Reshaping a nanobody against Shewanella FliJ

The surface covered by this nanobody was a mostly helical stretch of the flagellar protein FliJ from Shewanella, where aromatic and aliphatic side chains lay among charged ones. All structures and outcomes here were computed, and none was tested by experiment.

Target sequence: MSEPVGQISIEQWLQFEKALQFHAQAKNWDKLVLVNQKMADALKRAGKPNSRSQLLARQSLARTHQQVLQQLNQDKDQLKREMSQFKQQQDGLAAYQMTCASAGVHND

Starting nanobody: EVQLVESGGGQVETGGSLRLSCQASGSVSSIFAMAWFRQRPGKEREFVATIERLLGDITYGSSVKGRFTISRDNAKSTVYLQMNSLKPEDTAVYYCYASYGRGNSWGQGTQVTVSS

Folding the sequences together gives this model.
């Protein structure tokens, strides 16, 4: 099934989610940054969600992204800051922050 | 679902080589990453190598880079780990891992023992 109208598929959102989890678990820091950059670019190209399934998939990705940020230790403060900067640049991800409800972990 | 079967473990002298295999079965077309992890005696399971579809890249853990090579045979749904210049510190149970769809699977593990 081809993607409709330049949209990122539900499976592709899941792939970003799984890749974030995997590279964080494997401590592949350079790859984690690359996944984050590709995710941010995809969110920018996709624009606002145009269906409930797209919204739910992006909310799941946002939760996983926050969990990955929380798992990074203090020795990786620079990596954590770099990854979190993309949240402020993405309309869709901002909606996920409101839904996920916790900014306190990121700012202390 | 995906099932994984490792093989190729065994005992080898320092400086030797071994080749591990991991054959996947089941929903193999949904796999987007395969990897090797290992658990050394008294240690937590640690990352060794991966091939994944999103980045299209191969990644190695720092302790094995330059000595181990991961490769894939898509026709056989099999991933390999060629281990060269083995050291006693490489003694571990090696586990195959696959990430697919919404799930992941681990193999049963294969023992590698490197003697002095």
């Amino acid at each position: 099934m081809s993607e409709p109208v330049g949209q990122i598929s539900i499976e592709q959102w899941l792939q970003f989610e799984k890749a974030l989890q995997f590279h964080a678990q494997a401590k592949n820091w350079d790859k984690l940054v690359l996944v984050n950059q590709k995710m941010a670019d995809a969110l920018k190209r996709a624009g606002k969600p145009n269906s409930r399934s797209q919204l739910l998939a992006r909310q799941s990705l946002a939760r996983t992204h926050q969990q990955v940020l929380q798992q990074l230790n203090q020795d990786k403060d620079q990596l954590k800051r770099e990854m979190s900067q993309f949240k402020q640049q993405q309309d869709g991800l901002a909606a996920y922050q409101m839904t996920c409800a916790s900014a306190g972990v990121h700012n202390d | 679902e995906v099932q994984l079967v490792e093989s190729g473990g065994g005992q080898v002298e320092t400086g030797g080589s071994l080749r591990l295999s991991c054959q996947a079965s089941g929903s193999v077309s949904s796999i987007f990453a395969m990897a090797w992890f290992r658990q050394r005696p008294g240690k937590e399971r640690e990352f060794v190598a991966t091939i994944e579809r999103l980045l299209g890249d191969i990644t190695y853990g720092s302790s094995v880079k330059g000595r181990f090579t991961i490769s894939r045979d898509n026709a056989k749904s099999t991933v390999y780990l060629q281990m060269n210049s083995l050291k006693p510190e490489d003694t571990a149970v090696y586990y195959c891992y696959a990430s697919y769809g919404r799930g992941n699977s681990w193999g049963q593990g294969t023992q590698v023992t490197v003697s002095s």

Residues are numbered sequentially along each chain, without an antibody numbering scheme. Every mutation was in the binder, and each variant was compared with the template, the best design up to that point.

1. The first variant combined p.Asp57Lys in CDR2 with p.Ser99Gly in CDR3. Asp57 had formed a salt bridge with target Lys31, while Ser99 grazed target Lys18. In simulations, the variant bound far less favorably than the template and was set aside. No reliable binding arrangement emerged. Placing a lysine opposite Lys31 may have caused repulsion, although the glycine could also have loosened CDR3.

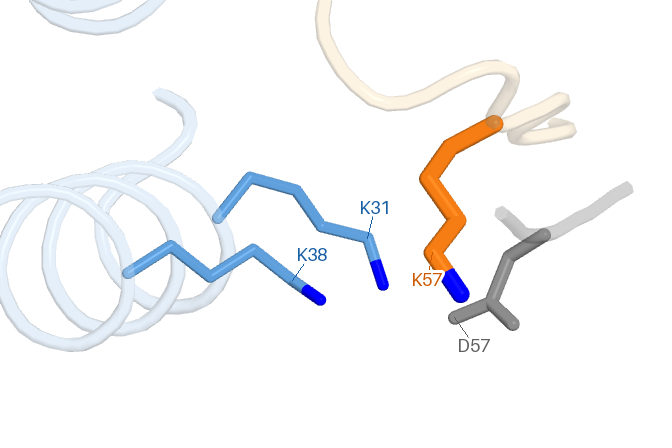
Position of p.Asp57Lys near target Lys31 and Lys38, with the old side chain gray, the new one orange and target residues blue. Dashes in these pictures mark polar contacts in a single prediction; the discussion ignores those that don't recur across predictions.

2. The mutation p.Ile58Pro replaced a CDR2 residue that only brushed target Lys31. Binding was expected to increase, and this variant became the template. Proline made no persistent target contact, but binder Glu52 gained a hydrogen bond to target His23, Leu54 reached target Lys38 and Leu55 reached His23. The Asp57 salt bridge disappeared. Proline restricts the backbone, so it probably helped by positioning its neighbors.

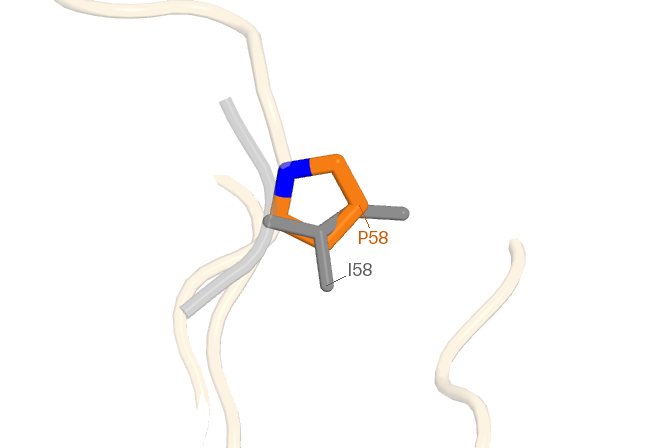
Close-up of p.Ile58Pro, with no target residue near enough to draw.

3. Next came p.Phe32Arg in CDR1 and p.Tyr97Arg in CDR3. Phe32 had rested against target Gln15 and Lys18, and Tyr97 against target Phe22. Predicted binding deteriorated sharply, so the template stayed. The complex could not be modelled with confidence. Exchanging aromatic rings for positive charges plausibly spoiled the packing, particularly beside the positive Lys18.

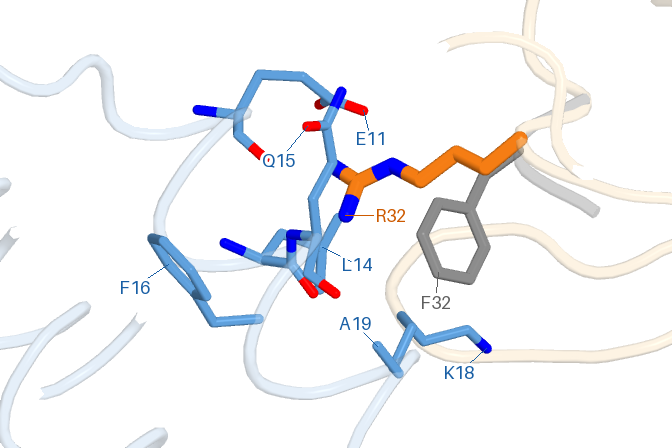
The p.Phe32Arg site, overlaid on the earlier pose, with target Glu11, Gln15 and Lys18 among the residues drawn.

4. In CDR2, p.Leu54Ile altered a side chain lying against target Phe16, Val35 and Lys38. Incorporating it left predicted affinity about the same, and leucine was retained. Isoleucine kept Phe16 and Val35 while trading Lys38 for Gln15 and Ala19. Binder Thr59 reached target His23 and Ser99 hydrogen-bonded to Lys18, but binder Arg53 lost its salt bridge to target Glu11. These gains and losses apparently balanced.

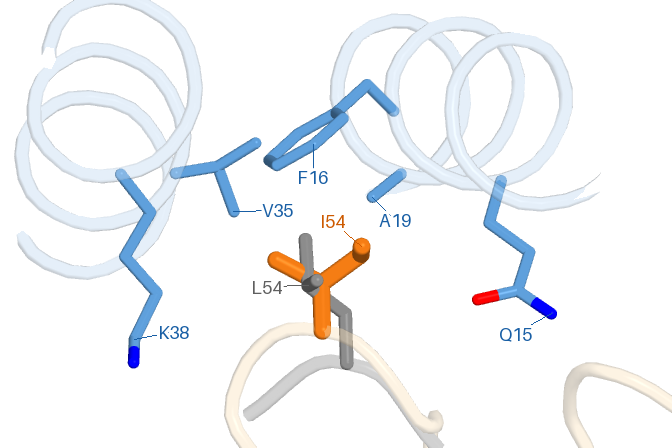
Close-up of p.Leu54Ile with target Gln15, Phe16, Ala19, Val35 and Lys38.

5. This variant paired p.Thr59Leu in CDR2 with p.Gly101Ile in CDR3. Thr59 had contacted target Asn28 and Lys31, and Gly101 had skimmed target Leu14 and Lys18. Modelled binding was greatly reduced, and neither mutation was kept. The binder's placement became uncertain. Leucine may have suited its polar surroundings poorly, or isoleucine may have constrained CDR3.

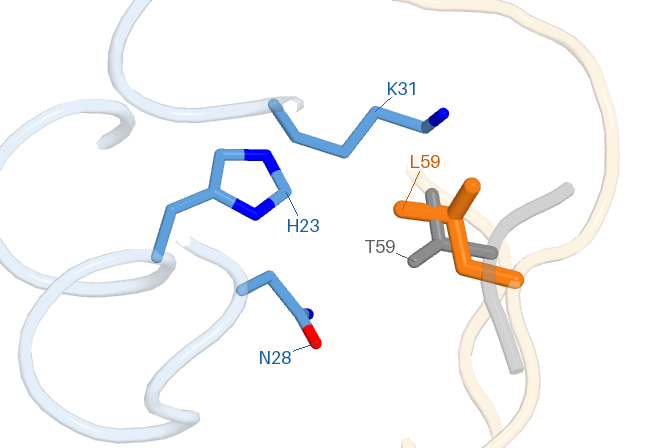
Close-up of p.Thr59Leu with target His23, Asn28 and Lys31.

6. Here p.Arg53Ser and p.Leu55Ile in CDR2 accompanied p.Ser99Trp and p.Arg102Asp in CDR3. On the target, Arg53 had paired with Glu11, and Leu55 had covered His23, Lys31, Val35 and Lys38. Ser99 had grazed Lys18, and Arg102 had leaned on Leu14. For predicted binding, the combination was strongly detrimental, and it was discarded. With no dependable model of the complex, the effects of altered charge and shape could not be separated.

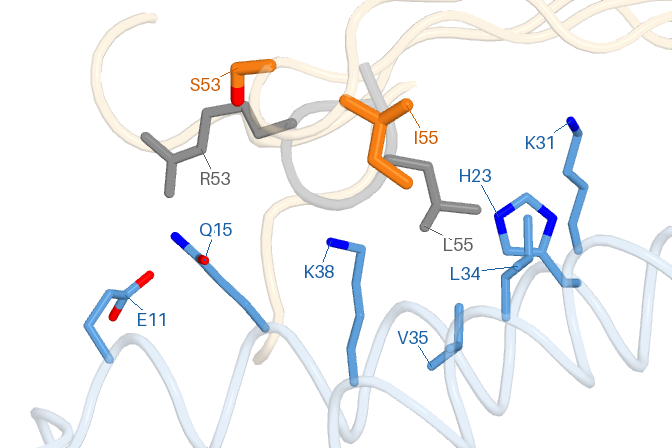
The p.Leu55Ile and p.Arg53Ser sites, overlaid on the earlier pose, with target residues including Glu11, Lys31 and Val35.

7. The mutations p.Phe32Val and p.Gly101Ile changed the ring beside target Gln15 and Lys18 and the glycine near target Leu14 and Lys18. The simulated variant bound much less favorably and was dropped. Valine retained the ring's partners and isoleucine contacted target Glu11 and Leu14, but binder Gly103 lost a backbone hydrogen bond to Lys18. Valine's smaller surface or a shifted CDR3 could explain the decline.

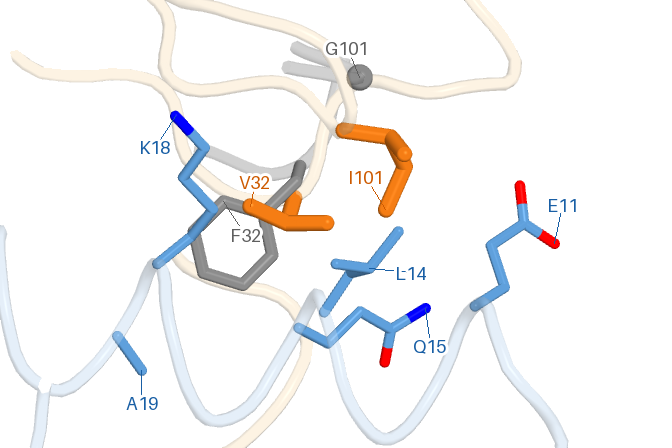
Close-up of p.Phe32Val and p.Gly101Ile with target Glu11, Leu14, Gln15, Lys18 and Ala19.

8. Within CDR2, p.Arg53Glu reversed the charge paired with target Glu11, and p.Leu55Tyr enlarged the residue covering target His23, Lys31, Val35 and Lys38. Binding was expected to fall steeply, leaving the template in place. No trustworthy pose was found. Repulsion between glutamates and crowding by tyrosine were both plausible causes.

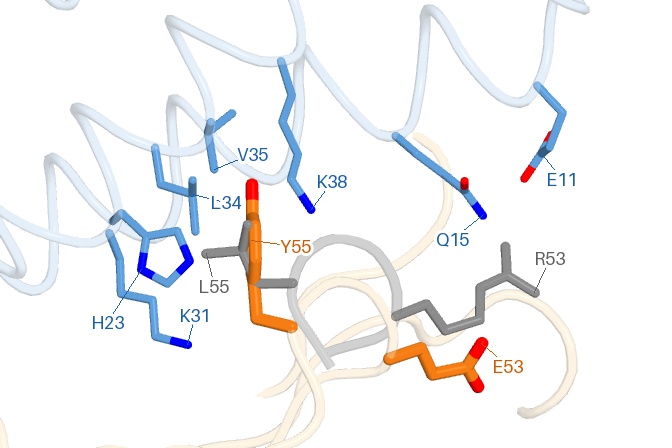
Close-up of p.Leu55Tyr and p.Arg53Glu with target residues including Glu11, His23, Val35 and Lys38.

9. This variant carried p.Phe32Tyr, p.Arg53Phe, p.Pro58Thr and p.Ser99Ala. On the target, Phe32 had contacted Gln15 and Lys18, Arg53 had paired with Glu11, and Ser99 had brushed Lys18; Pro58 had no lasting partner. Computed binding worsened greatly, and the set was rejected. The docking was unresolved. Removing both a salt bridge and the helpful proline may have contributed.

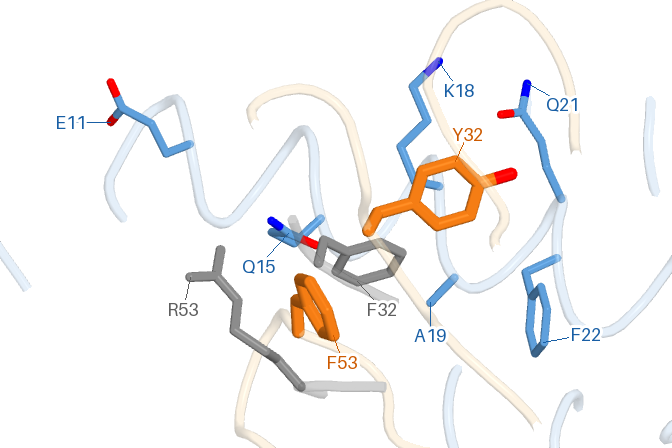
Close-up of p.Phe32Tyr and p.Arg53Phe with target residues including Glu11, Gln15 and Lys18.

10. The mutation p.Thr50Ser trimmed a CDR2 residue against target Phe22, while p.Gly101Gln added a side chain near target Leu14 and Lys18. Together they raised predicted affinity and gave a new template. Serine still touched Phe22, and glutamine lay against Leu14. Binder Tyr97 gained a hydrogen bond to target Gln25, while Asn104 and the Tyr100 backbone bonded to Lys18. These additions seemingly outweighed the loss of binder Phe47's contact with Phe22 and Glu52's bond to His23, though neither mutation was tested alone.

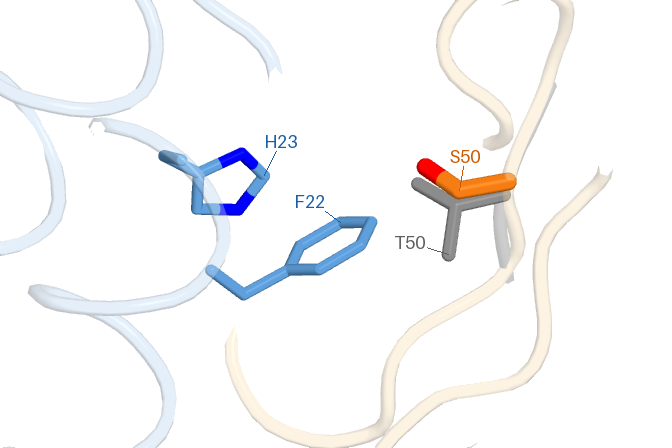
Close-up of p.Thr50Ser with target Phe22 and His23.

11. Next, p.Arg53Ser replaced the salt-bridge partner of target Glu11, and p.Gln101Gly removed the side chain on target Leu14. Modelled binding was reduced, so the template stood. Serine only grazed target Gln15, and glycine only Lys18. Binder Glu52 regained its bond to His23, but Phe32 lost touch with Glu11, and Leu54 with Gln15 and Lys38. Shortening both residues probably left this end of the site poorly covered.

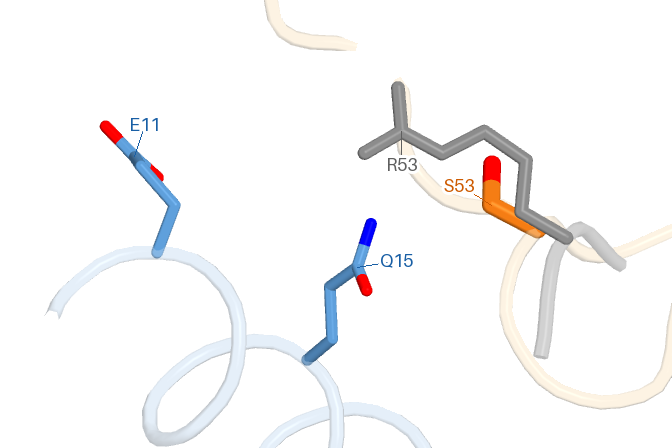
Close-up of p.Arg53Ser with target Glu11 and Gln15.

12. This variant joined p.Glu52Ile in CDR2 to p.Asn104Glu in CDR3. Glu52 had been in slight contact with target His23, and Asn104 had hydrogen-bonded to target Lys18. The pair was predicted to be highly detrimental and was not adopted. No convincing complex formed. Isoleucine cannot offer a side-chain hydrogen bond, and glutamate, despite its complementary charge, may have been too long for the position beside Lys18.

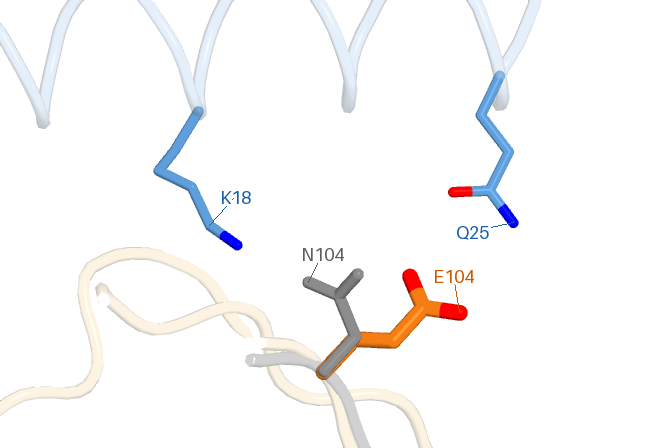
The p.Asn104Glu site, overlaid on the earlier pose, with target Lys18 and Gln25.

13. The mutation p.Asp57Ser changed a CDR2 residue that by now only skimmed target Lys31. In simulations, the variant bound about as favorably as the template, which kept its aspartate. Serine had no sustained target contact. With the original salt bridge already gone, the negative charge apparently contributed little.

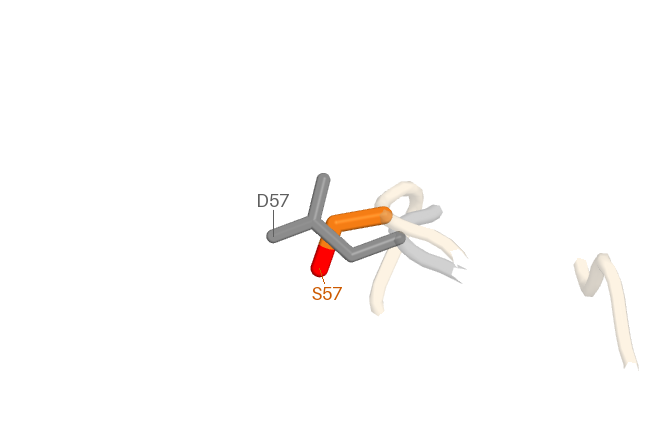
Close-up of p.Asp57Ser, with no target residue within drawing range.

14. On its own, p.Leu55Tyr replaced the leucine nestled among target His23, Lys31, Leu34, Val35 and Lys38. Binding was expected to decrease drastically, and leucine stayed. The model gave no credible placement. Tyrosine alone was therefore enough to disrupt the predicted interface, probably because its rigid ring did not fit the space leucine filled.

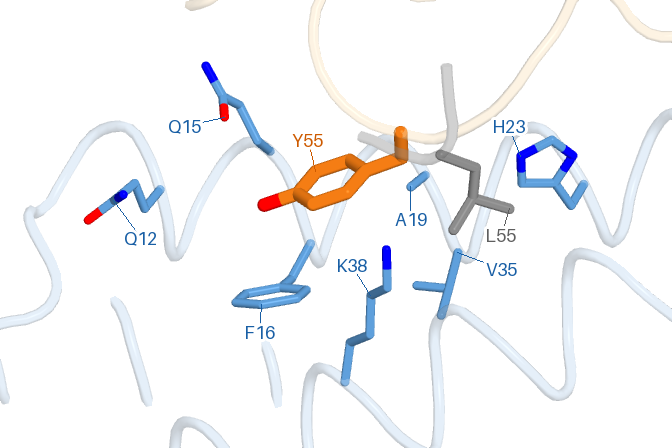
Close-up of p.Leu55Tyr with target residues including Phe16, His23, Val35 and Lys38.

15. This variant brought together p.Ala33Leu in CDR1, p.Gly56Asp in CDR2, and p.Ser99Asn and p.Arg102Tyr in CDR3. Only Ser99 had maintained any target contact, a light one with Lys18. Predicted binding improved, making this the template. Leu33 reached target Phe22 and Asn99 settled against Lys18, while Asp56 and Tyr102 made no stable contact. Binder Phe47 returned to Phe22, Glu52 bonded to His23, and the Asp57 backbone bonded to Lys31. Binder Phe37 lost target Ala26, and the Tyr97 and Tyr100 hydrogen bonds disappeared. Fuller enclosure of Phe22 may have helped, but no mutation was isolated.

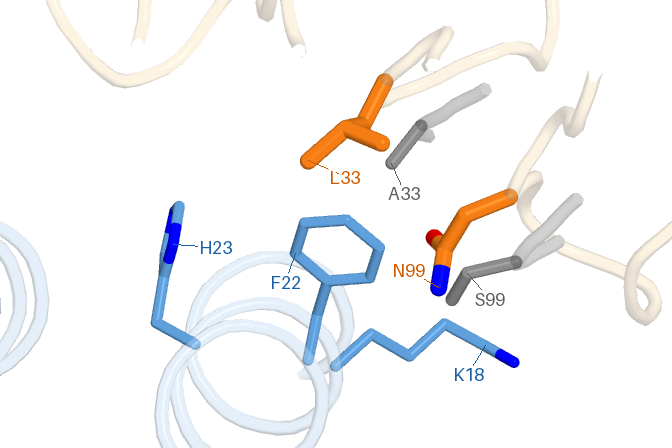
Close-up of p.Ala33Leu and p.Ser99Asn with target Lys18, Phe22 and His23.

16. Here p.Ala35Tyr in CDR1 accompanied p.Arg53Tyr, p.Pro58Asp and p.Thr59Leu in CDR2. On the target, Ala35 had touched Phe22, Arg53 had paired with Glu11, the Pro58 backbone had bonded to Lys31, and Thr59 had contacted His23, Asn28 and Lys31. Incorporating the set cut predicted affinity severely, and it was discarded. The binding mode was indeterminate. Crowding at Phe22 or disturbance of CDR2 could each have been responsible.

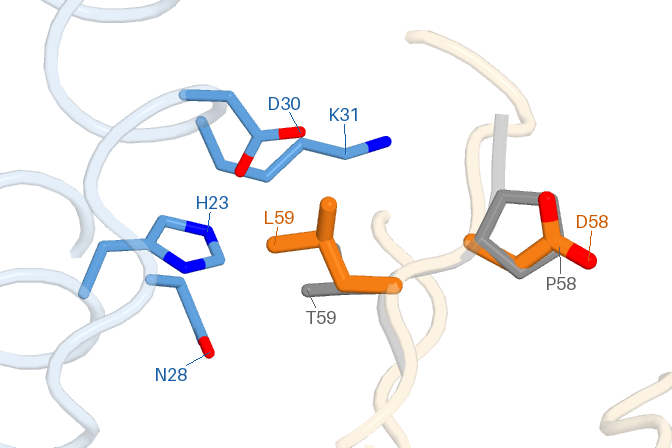
The p.Thr59Leu and p.Pro58Asp sites, overlaid on the earlier pose, with target His23, Asn28, Asp30 and Lys31.

The best design was variant 15, carrying p.Ala33Leu, p.Thr50Ser, p.Gly56Asp, p.Ile58Pro, p.Ser99Asn, p.Gly101Gln and p.Arg102Tyr. It was predicted to bind far better than the starting nanobody, with a confidently modelled interface.

Final nanobody: EVQLVESGGGQVETGGSLRLSCQASGSVSSIFLMAWFRQRPGKEREFVASIERLLDDPTYGSSVKGRFTISRDNAKSTVYLQMNSLKPEDTAVYYCYANYQYGNSWGQGTQVTVSS

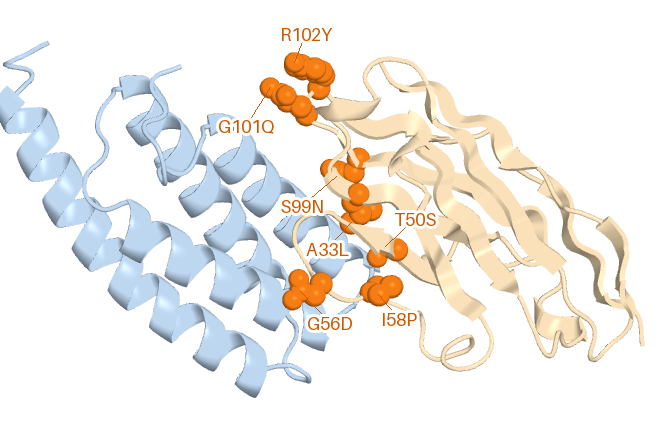
The whole final complex, with the target pale blue, the binder pale orange and side chains differing from the start as orange spheres.

For this target, the predictions favored enclosing Phe22 with the binder's hydrophobic Leu33, Phe37, Phe47 and Tyr97, alongside small residues at 35 and 50. The patch around target Val35 suited aliphatic side chains: leucine or isoleucine at binder position 54, and leucine at 55. Proline at 58 appeared to organize that loop, with Glu52 and Thr59 meeting target His23. Toward target Glu11 and Lys18, the preferred binder combination was aromatic Phe32, positive Arg53, and polar Asn99 and Gln101.

The clearest substitution to avoid was tyrosine at 55. On weaker evidence, because they came only in combinations, the predictions also disfavored replacing Phe32 or Arg53, introducing leucine at 59 or isoleucine at 101, and placing positive charges opposite the target's lysines.